Side chains at the interface of a nanobody and a DUF4286 protein

The starting design is a 124-residue nanobody with no reliably modelled position on its target, a DUF4286 domain-containing protein from Bacteroidota. All structures and changes in binding described here are computed, not measured.

The target sequence, possibly one domain of the protein: MIIYNVTVNVDNDIAEDWVQWMKTKHIPDVMNTGKFEDFKFCKILTAQQDETGQTFAIQYFCKDLDTLNDYQQNDAPALQQEHTERYGNKAAAFRTLLEEV

The starting binder: QVQLVESGGGLVQAGGSLRLSCAASGFTVSDYAMGWYRQAPGKQRELVAAIIKKDFTMYGDSVKGRFTISRGNAKNTVYLQMNSLSVEDTAVYYCARGDDGTSVSDGEEEYDYWGQGTQVTVSS

Here is the predicted structure of the unmutated complex.
């Protein structure tokens, strides 16, 4: 199982709206691509040094790298653009790929 | 013209500290994703630390808790504070610039500009 992990820091003034939008719009849209088996959406409780805002992790579970590559090439650009158009510089994200051991 | 110039490397005893600097010209460091990578002899280049918009940071697993990335916007410079150094930290350290800094992965292919590197050698 491949885990597409997205760690997002959001400004405090948009965090409540961002969480609601993620739960009701963005994560459903990602899941509706048919490329992921499941997801987890969590708030990260341990702050980095000098961190502002709030930090969350979204983990999308994918069968294999070929499926994930298809998502990245064909679905991800439009979904990421929608997020950027809505939140701009008030959110920043790191993406990492994990494999279950 | 985009230029990145690393400095602050050198020889240090195990357990010691160094602070690397990456002086940038031709752009403003706060507008871009900035990273430190390292390459030890015979190994692949690896992410050490990245800093993106909102001063959001990411670290390689082997350096978490020991290294700190930051930027000095007044000097247009990116820093890497390295504490508790060990011989495994011996490498050439590279500063790199990515794109607009709203998101980044840990892959080096997202970085378009690289400095020439600065050598860090940790002796026992």
């Amino acid at each position: 199982m491949i885990i597409y992990n997205v760690t997002v820091n959001v400004d405090n003034d948009i965090a409540e709206d961002w969480v609601q939008w993620m739960k009701t719009k963005h994560i459903p849209d990602v899941m509706n691509t048919g490329k992921f088996e499941d997801f987890k959406f969590c708030k990260i409780l341990t702050a980095q040094q000098d961190e502002t805002g709030q930090t969350f992790a979204i983990q999308y579970f994918c069968k294999d790298l070929d499926t994930l590559n298809d998502y990245q090439q064909n679905d991800a650009p439009a979904l990421q653009q929608e997020h950027t158009e809505r939140y701009g510089n008030k959110a920043a994200a790191f993406r990492t790929l994990l494999e279950e051991v | 013209q985009v230029q990145l110039v690393e400095s602050g490397g050198g020889l240090v005893q195990a357990g010691g500290s160094l602070r690397l600097s990456c002086a940038a010209s031709g752009f403003t460091v706060s507008d871009y994703a900035m990273g430190w990578y390292r390459q030890a002899p015979g190994k692949q280049r690896e992410l050490v630390a990245a800093i993106i918009k909102k001063d959001f940071t990411m670290y390689g697993d082997s350096v978490k808790g020991r290294f700190t990335i930051s930027r000095g916007n007044a000097k247009n410079t990116v820093y890497l504070q390295m504490n508790s150094l060990s011989v495994e930290d011996t490498a050439v350290y590279y500063c790199a610039r990515g794109d607009d800094g709203t998101s980044v992965s840990d892959g080096e292919e997202e970085y378009d500009y690289w400095g020439q590197g600065t050598q860090v050698t940790v002796s026992s």

Residues are numbered sequentially along each chain, without an antibody scheme. Each variant is made from the best design so far, called the template, and compared with it.

What happens if binder Phe56, in the CDR2 loop, is mutated to Asn? Without a settled pose, its ring has no assignable partners.

Result: Predicted binding is weaker, and the pose stays uncertain. Losing nonpolar surface may be the cost.

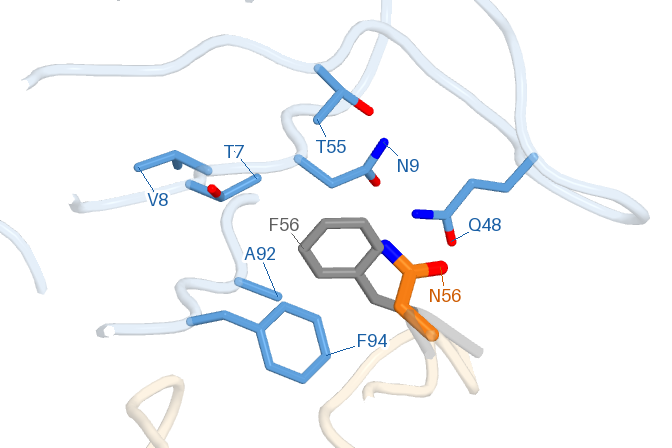
Phe56 to Asn near target Asn9, Ala92 and Phe94, with the old side chain gray, the new one orange and target residues blue. Each close-up shows one of several predicted models, with close polar atoms joined by dashes; the text goes by what most predictions agree on, which may be fewer bonds.

How does Met58 to Trp fare? This CDR2 mutation replaces a flexible side chain, its contacts unknown, with a broad, rigid one.

Result: The variant is predicted to bind more weakly. No dependable pose emerges to explain why.

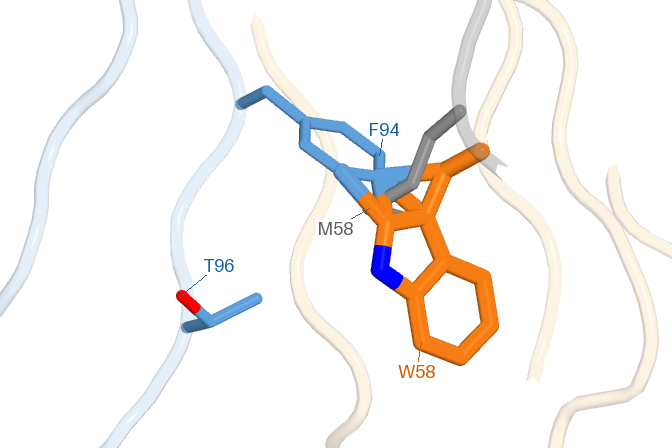
Met58 to Trp, with target Phe94 and Thr96.

In CDR3, Val104 also lacks defined partners. What does mutating it to Phe, still nonpolar but larger, do?

Result: Predicted binding weakens. The ring may be too bulky, but the unresolved placement leaves that a guess.

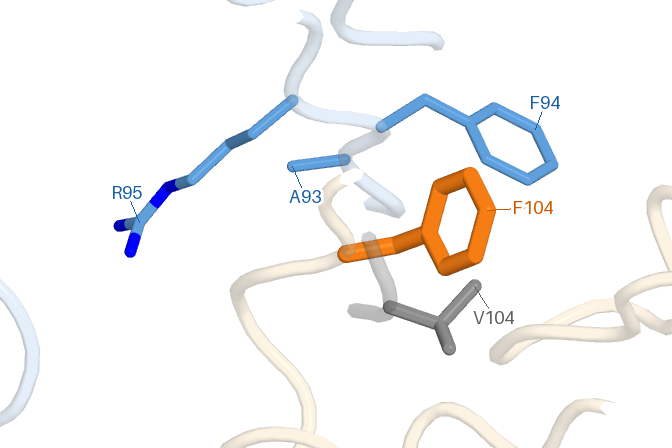
Val104 to Phe beside target Ala93, Phe94 and Arg95.

What about shrinking a side chain? Ile52 to Ala leaves only a methyl group at a CDR2 position whose contacts are undetermined.

Result: Computed binding is weaker, again without a clear pose. The lost hydrocarbon may have been useful for packing.

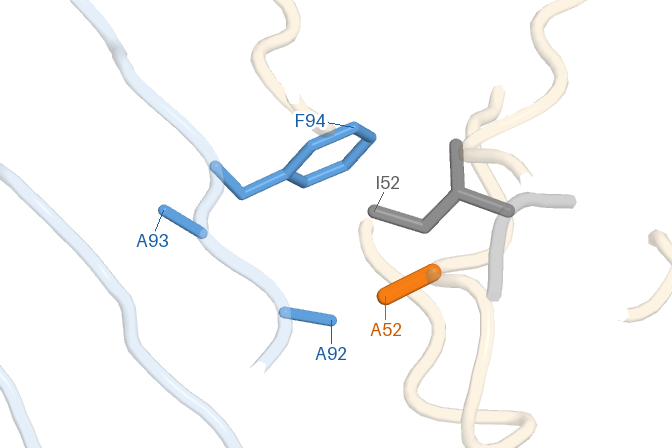
Ile52 to Ala, with target Ala92, Ala93 and Phe94.

Lys54 to Glu reverses a charge in CDR2, where the lysine has no established partner. Which way does the prediction move?

Result: It moves toward weaker binding. Neither design is placed well enough to show why.

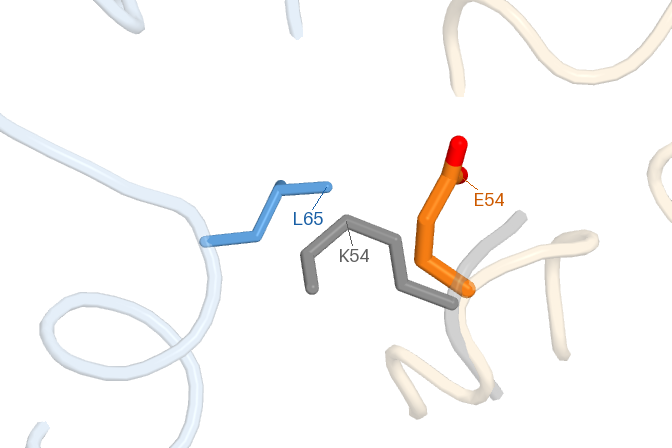
Lys54 to Glu near target Leu65, with the old binder laid onto the new pose.

What follows from Thr102 to Gln? The threonine's contacts are uncertain, and glutamine gives this CDR3 position a longer polar arm.

Result: Predicted binding is stronger, and this variant becomes the template. The binder now has a defined pose, with Gln102 hydrogen bonding to the backbone of target Gly88 and pairing backbone to backbone with target Ala93. The extra reach plausibly helps anchor CDR3 beside that target strand.

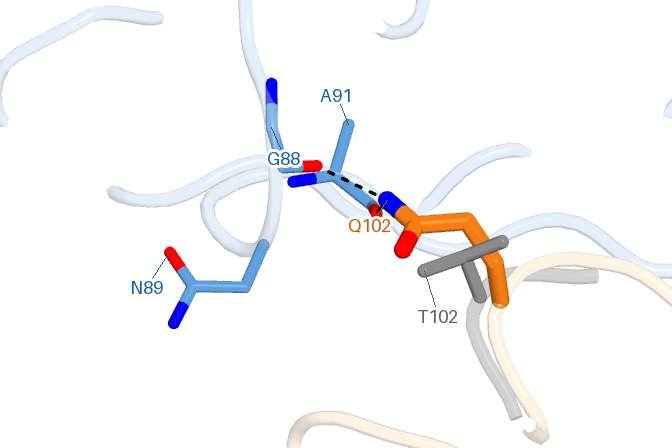
Thr102 to Gln, with target Gly88, Asn89 and Ala91.

Further along CDR3, Ser105 rests against target Arg95. What if Ser105 to Gly removes its side chain?

Result: Predicted binding becomes much stronger, and Gly105 joins the template. The glycine only grazes target Arg95, but binder Lys53 gains a hydrogen bond to target Asn89, and binder Gln102 both touches and hydrogen bonds to target His83. Glycine's small size and backbone freedom probably let the loop settle more comfortably.

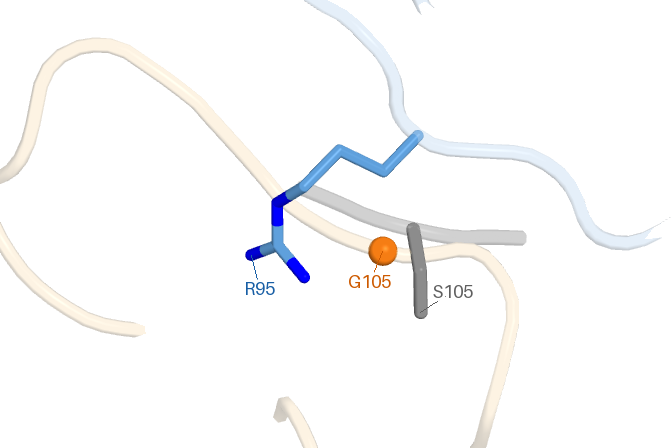
Ser105 to Gly beside target Arg95.

Glu110, in CDR3, forms a salt bridge with target Arg95. How does mutating it to Tyr compare?

Result: Binding is predicted to be much weaker. Tyrosine lies against the arginine but cannot balance its charge. Contacts also change elsewhere, with binder Lys53 leaving target Asn89 and forming a salt bridge with target Asp11, which apparently does not make up for the lost charge pair.

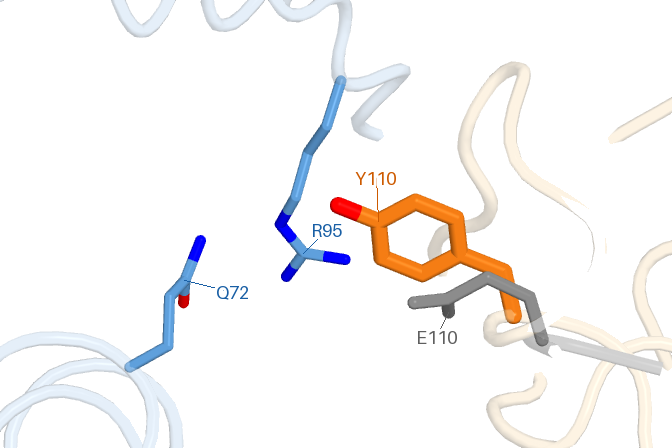
Glu110 to Tyr, with target Gln72 and Arg95.

In the present template, binder Phe56 lies across target Thr7, Asn9, Thr55, Ala92 and Phe94. What does Phe56 to Asn do in this setting?

Result: Predicted binding falls sharply. Of those target partners, asparagine keeps only Asn9 and Phe94, and binder Thr57 loses a backbone hydrogen bond to target Gln48. A small amide seems unable to cover the strand surface that the ring spans.

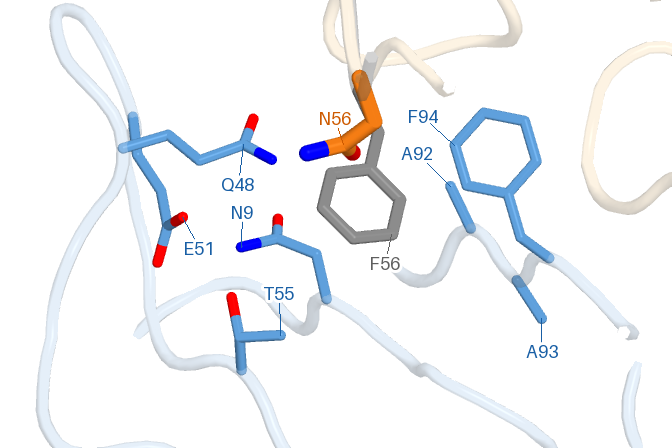
Phe56 to Asn among target Asn9, Gln48, Thr55, Ala92 and Phe94.

Binder Ile52 sits against target Ala92, Ala93 and Phe94. What comes of mutating it to the long, positively charged Arg?

Result: The variant has much weaker predicted binding and loses its defined pose. Burying a charge against this nonpolar patch is probably costly.

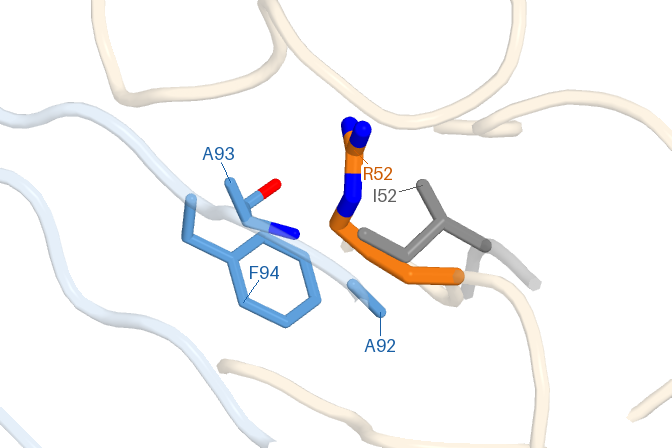
Ile52 to Arg, with target Ala92, Ala93 and Phe94.

Glu110 to Asp keeps the binder's negative charge opposite target Arg95 but shortens the side chain by one carbon. Does that matter?

Result: Predicted binding is weaker, although the salt bridge survives. Binder Leu47 and Asp106 gain contact with target Phe94 while binder Phe56 loses it, and binder Ile52 leaves target Ala93. Holding the bridge with a shorter arm may disturb packing elsewhere.

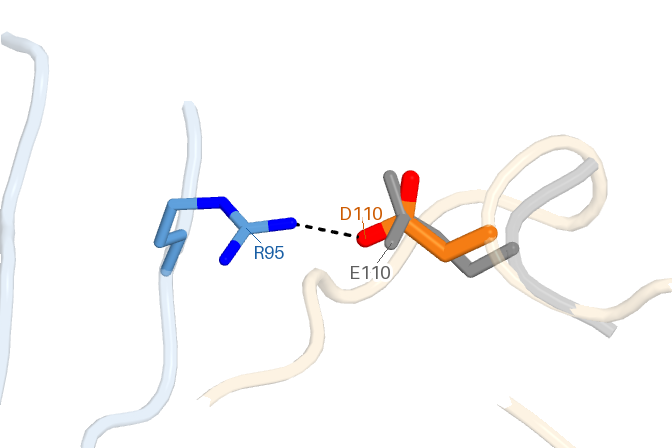
Glu110 to Asp beside target Arg95.

How would a polar ring do where binder Ile52 meets target Ala92, Ala93 and Phe94? The mutation is Ile52 to His.

Result: Computed binding is far weaker, and the binder can no longer be placed reliably. Histidine presumably matches this patch less well than a branched hydrocarbon does.

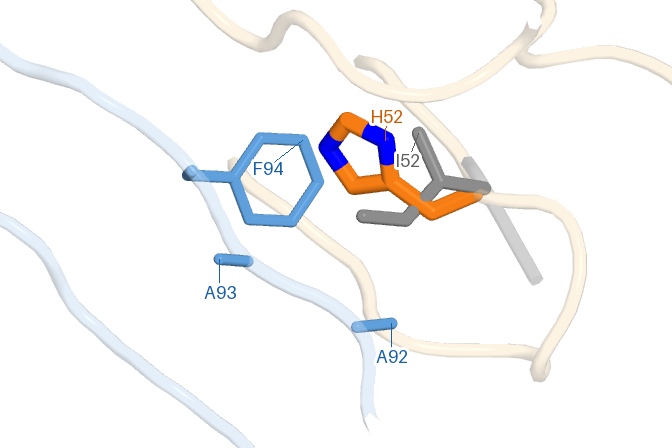
Ile52 to His near target Ala92, Ala93 and Phe94, with the variant laid onto the earlier design's pose.

What do Lys53 to Gly and Asp106 to Glu do together? In CDR2, Lys53 hydrogen bonds to target Asn89. In CDR3, Asp106 touches target Thr96 and pairs backbones with target Arg95.

Result: The pair strengthens predicted binding, and both mutations enter the template. Gly53 just brushes target Ala92, while Glu106 keeps the backbone bond and now lies against target Phe94. Binder Leu47 also reaches that ring, and binder Asp55 hydrogen bonds to target Thr52, although binder Lys54 loses its hydrogen bond to target Asn9. Rearranged packing around the ring may help, but neither mutation can be credited alone.

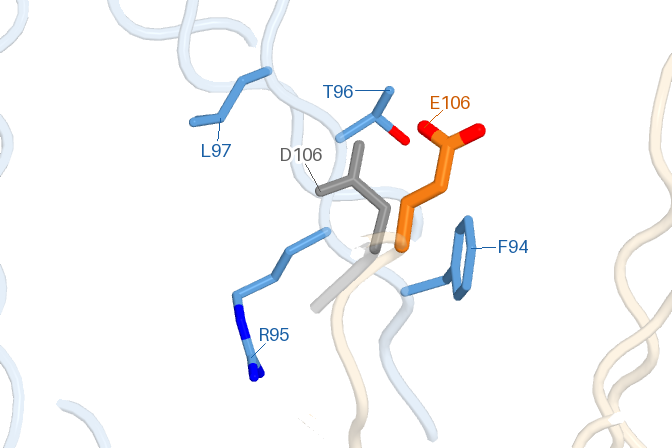
Asp106 to Glu, with target Phe94, Arg95, Thr96 and Leu97.

Binder Ile52 now touches target Ala92 and Phe94. What happens with Ile52 to Asn, similar in size but polar?

Result: Much weaker binding is predicted. Asparagine touches the same residues, yet the pose shifts, separating binder Leu47 from target Phe94 and binder Phe56 from target Ala92. The amide probably gives up water without finding good polar partners.

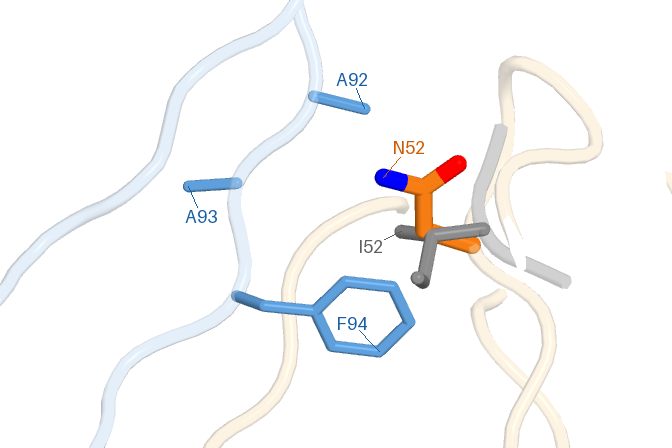
Ile52 to Asn beside target Ala92, Ala93 and Phe94.

Asp99, in CDR3, makes no lasting contact with the target. What is the effect of reversing its charge with Asp99 to Arg?

Result: Predicted binding is essentially unchanged, and the template keeps Asp99. Arginine finds no steady partner either, which likely explains the indifference.

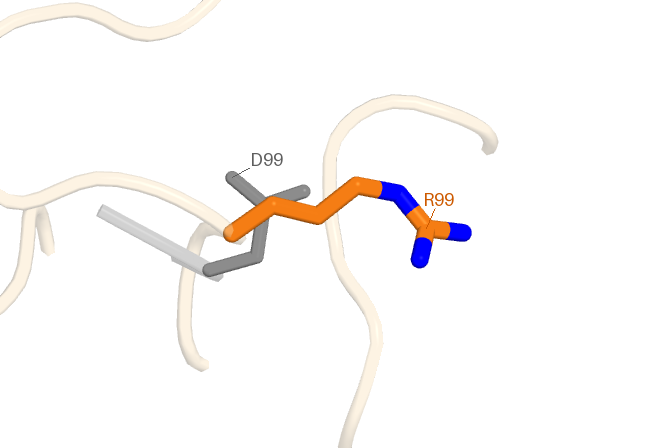
Asp99 to Arg, with no target residue close enough to be drawn.

Binder Gly105 skims target Phe94 and Arg95. What if Gly105 to Val puts a branched side chain there?

Result: Predicted binding weakens greatly. Valine presses against target Arg95, and that arginine's salt bridge with binder Glu110 disappears. Since glycine also outperforms serine, this position seems to need open space or a flexible backbone.

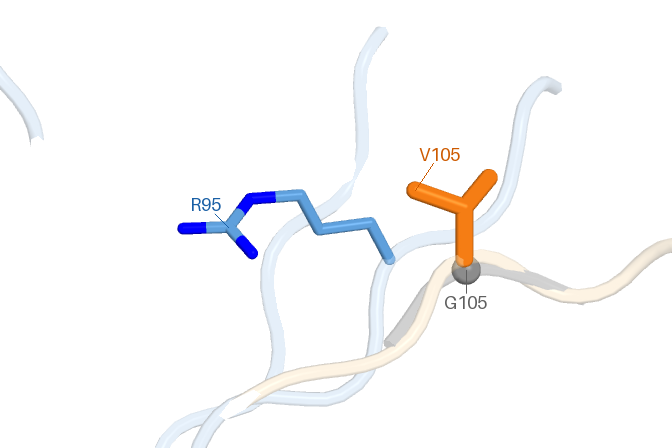
Gly105 to Val beside target Arg95.

How do Gly53 to Ile and Lys54 to Arg fare as a pair? In the template, Gly53 lightly touches target Ala92, and Lys54 forms a salt bridge with target Asp11.

Result: Predicted binding is much weaker despite added contacts. Ile53 meets target Asn89 and Ala92, while Arg54 keeps the bridge and hydrogen bonds to target Asn9 and Thr52. Binder Asp55 loses its own bond to that threonine. The larger residues may crowd the loop, though their effects cannot be separated.

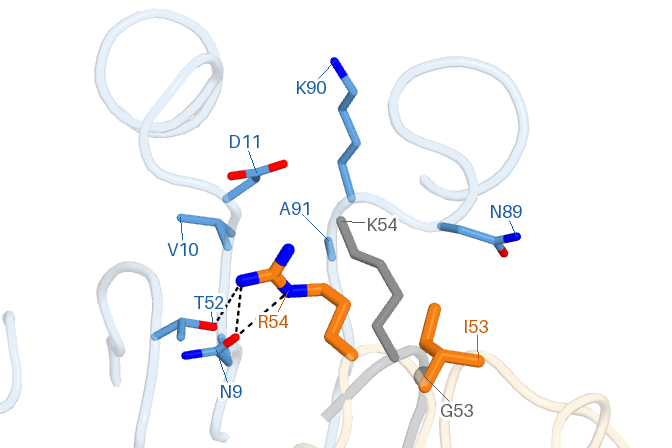
Gly53 to Ile and Lys54 to Arg, with target Asn9, Asp11, Thr52 and Asn89.

Binder Met58 leans on target Phe94. What does Met58 to Phe do by setting ring against ring?

Result: The prediction is for weaker binding. Phe58 still touches target Phe94, and binder Gln102 gains contact with target Gly88, so the contacts do not explain the decline. Given the tryptophan variant, methionine's flexibility may matter.

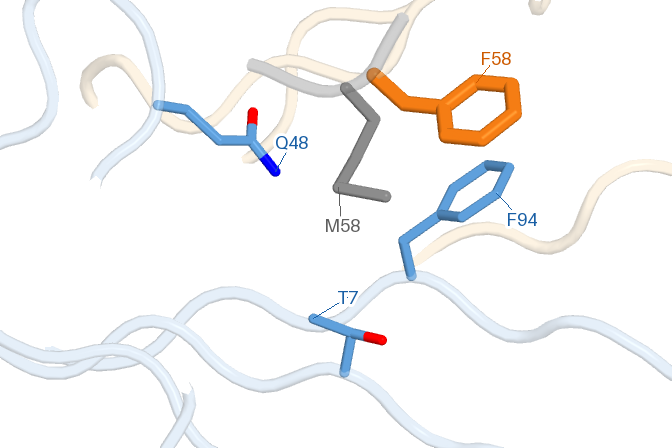
Met58 to Phe near target Thr7, Gln48 and Phe94.

Binder Phe56 currently covers target Asn9, Thr55 and Ala92. How does Phe56 to Val, smaller but still nonpolar, compare?

Result: Predicted binding drops steeply. Valine touches target Asn9, Ala92 and Phe94 but misses target Thr55. Binder Asp55 loses its bond to target Thr52, and binder Glu106 leaves target Phe94. Together with the asparagine variants, this suggests that the ring's breadth matters.

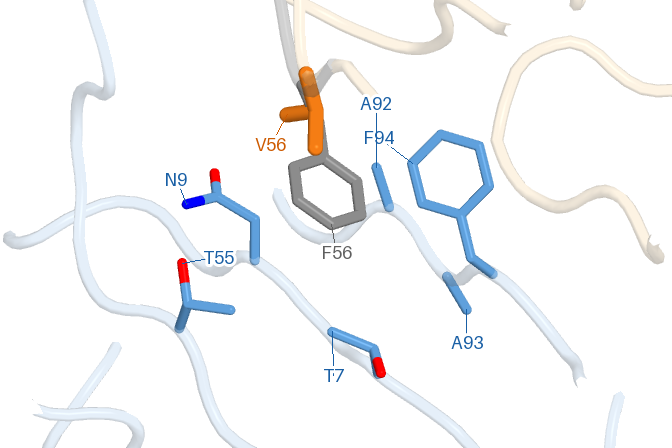
Phe56 to Val among target Thr7, Asn9, Thr55, Ala92 and Phe94.

The best design of the series carries Lys53 to Gly, Thr102 to Gln, Ser105 to Gly and Asp106 to Glu. It has a confidently modelled interface and much stronger predicted binding than the start.

Its sequence: QVQLVESGGGLVQAGGSLRLSCAASGFTVSDYAMGWYRQAPGKQRELVAAIIGKDFTMYGDSVKGRFTISRGNAKNTVYLQMNSLSVEDTAVYYCARGDDGQSVGEGEEEYDYWGQGTQVTVSS

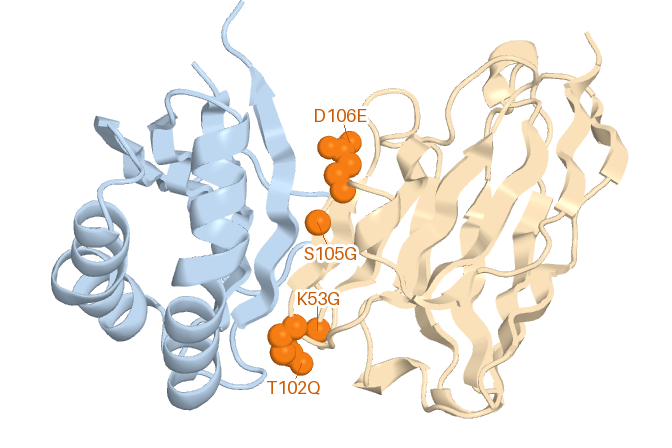
The whole final complex, with the target pale blue, the binder pale orange and side chains that differ from the start as orange spheres.

What, then, does this target want? The predictions favor a CDR3 that runs along the target strand from Ala93 to Arg95, with backbone hydrogen bonds from binder positions 102, 104 and 106. They prefer glutamine's reach at 102, valine over phenylalanine at 104, and glycine at 105. At binder position 110 they favor glutamate, which pairs with target Arg95.

In CDR2, the predictions favor nonpolar side chains of particular shapes around target Ala92 and Phe94: branched Ile52, aromatic Phe56 and flexible Met58, joined by framework Leu47. Gly53 and Glu106 in the binder are supported only as a pair. Polar contacts complete the modelled interface, with binder Lys54 meeting target Asp11, binder Asp55 meeting target Thr52, and binder Thr57 and nearby framework residues holding target Gln49.

The changes to avoid in the binder, by these predictions, are a polar or tiny residue at 52, a smaller one at 56, an aromatic ring at 58, a side chain at 105, and a shorter acid or tyrosine at 110. They also disfavor glutamate at 54 and the bulky combination of Ile53 with Arg54, whose extra contacts come with weaker predicted binding.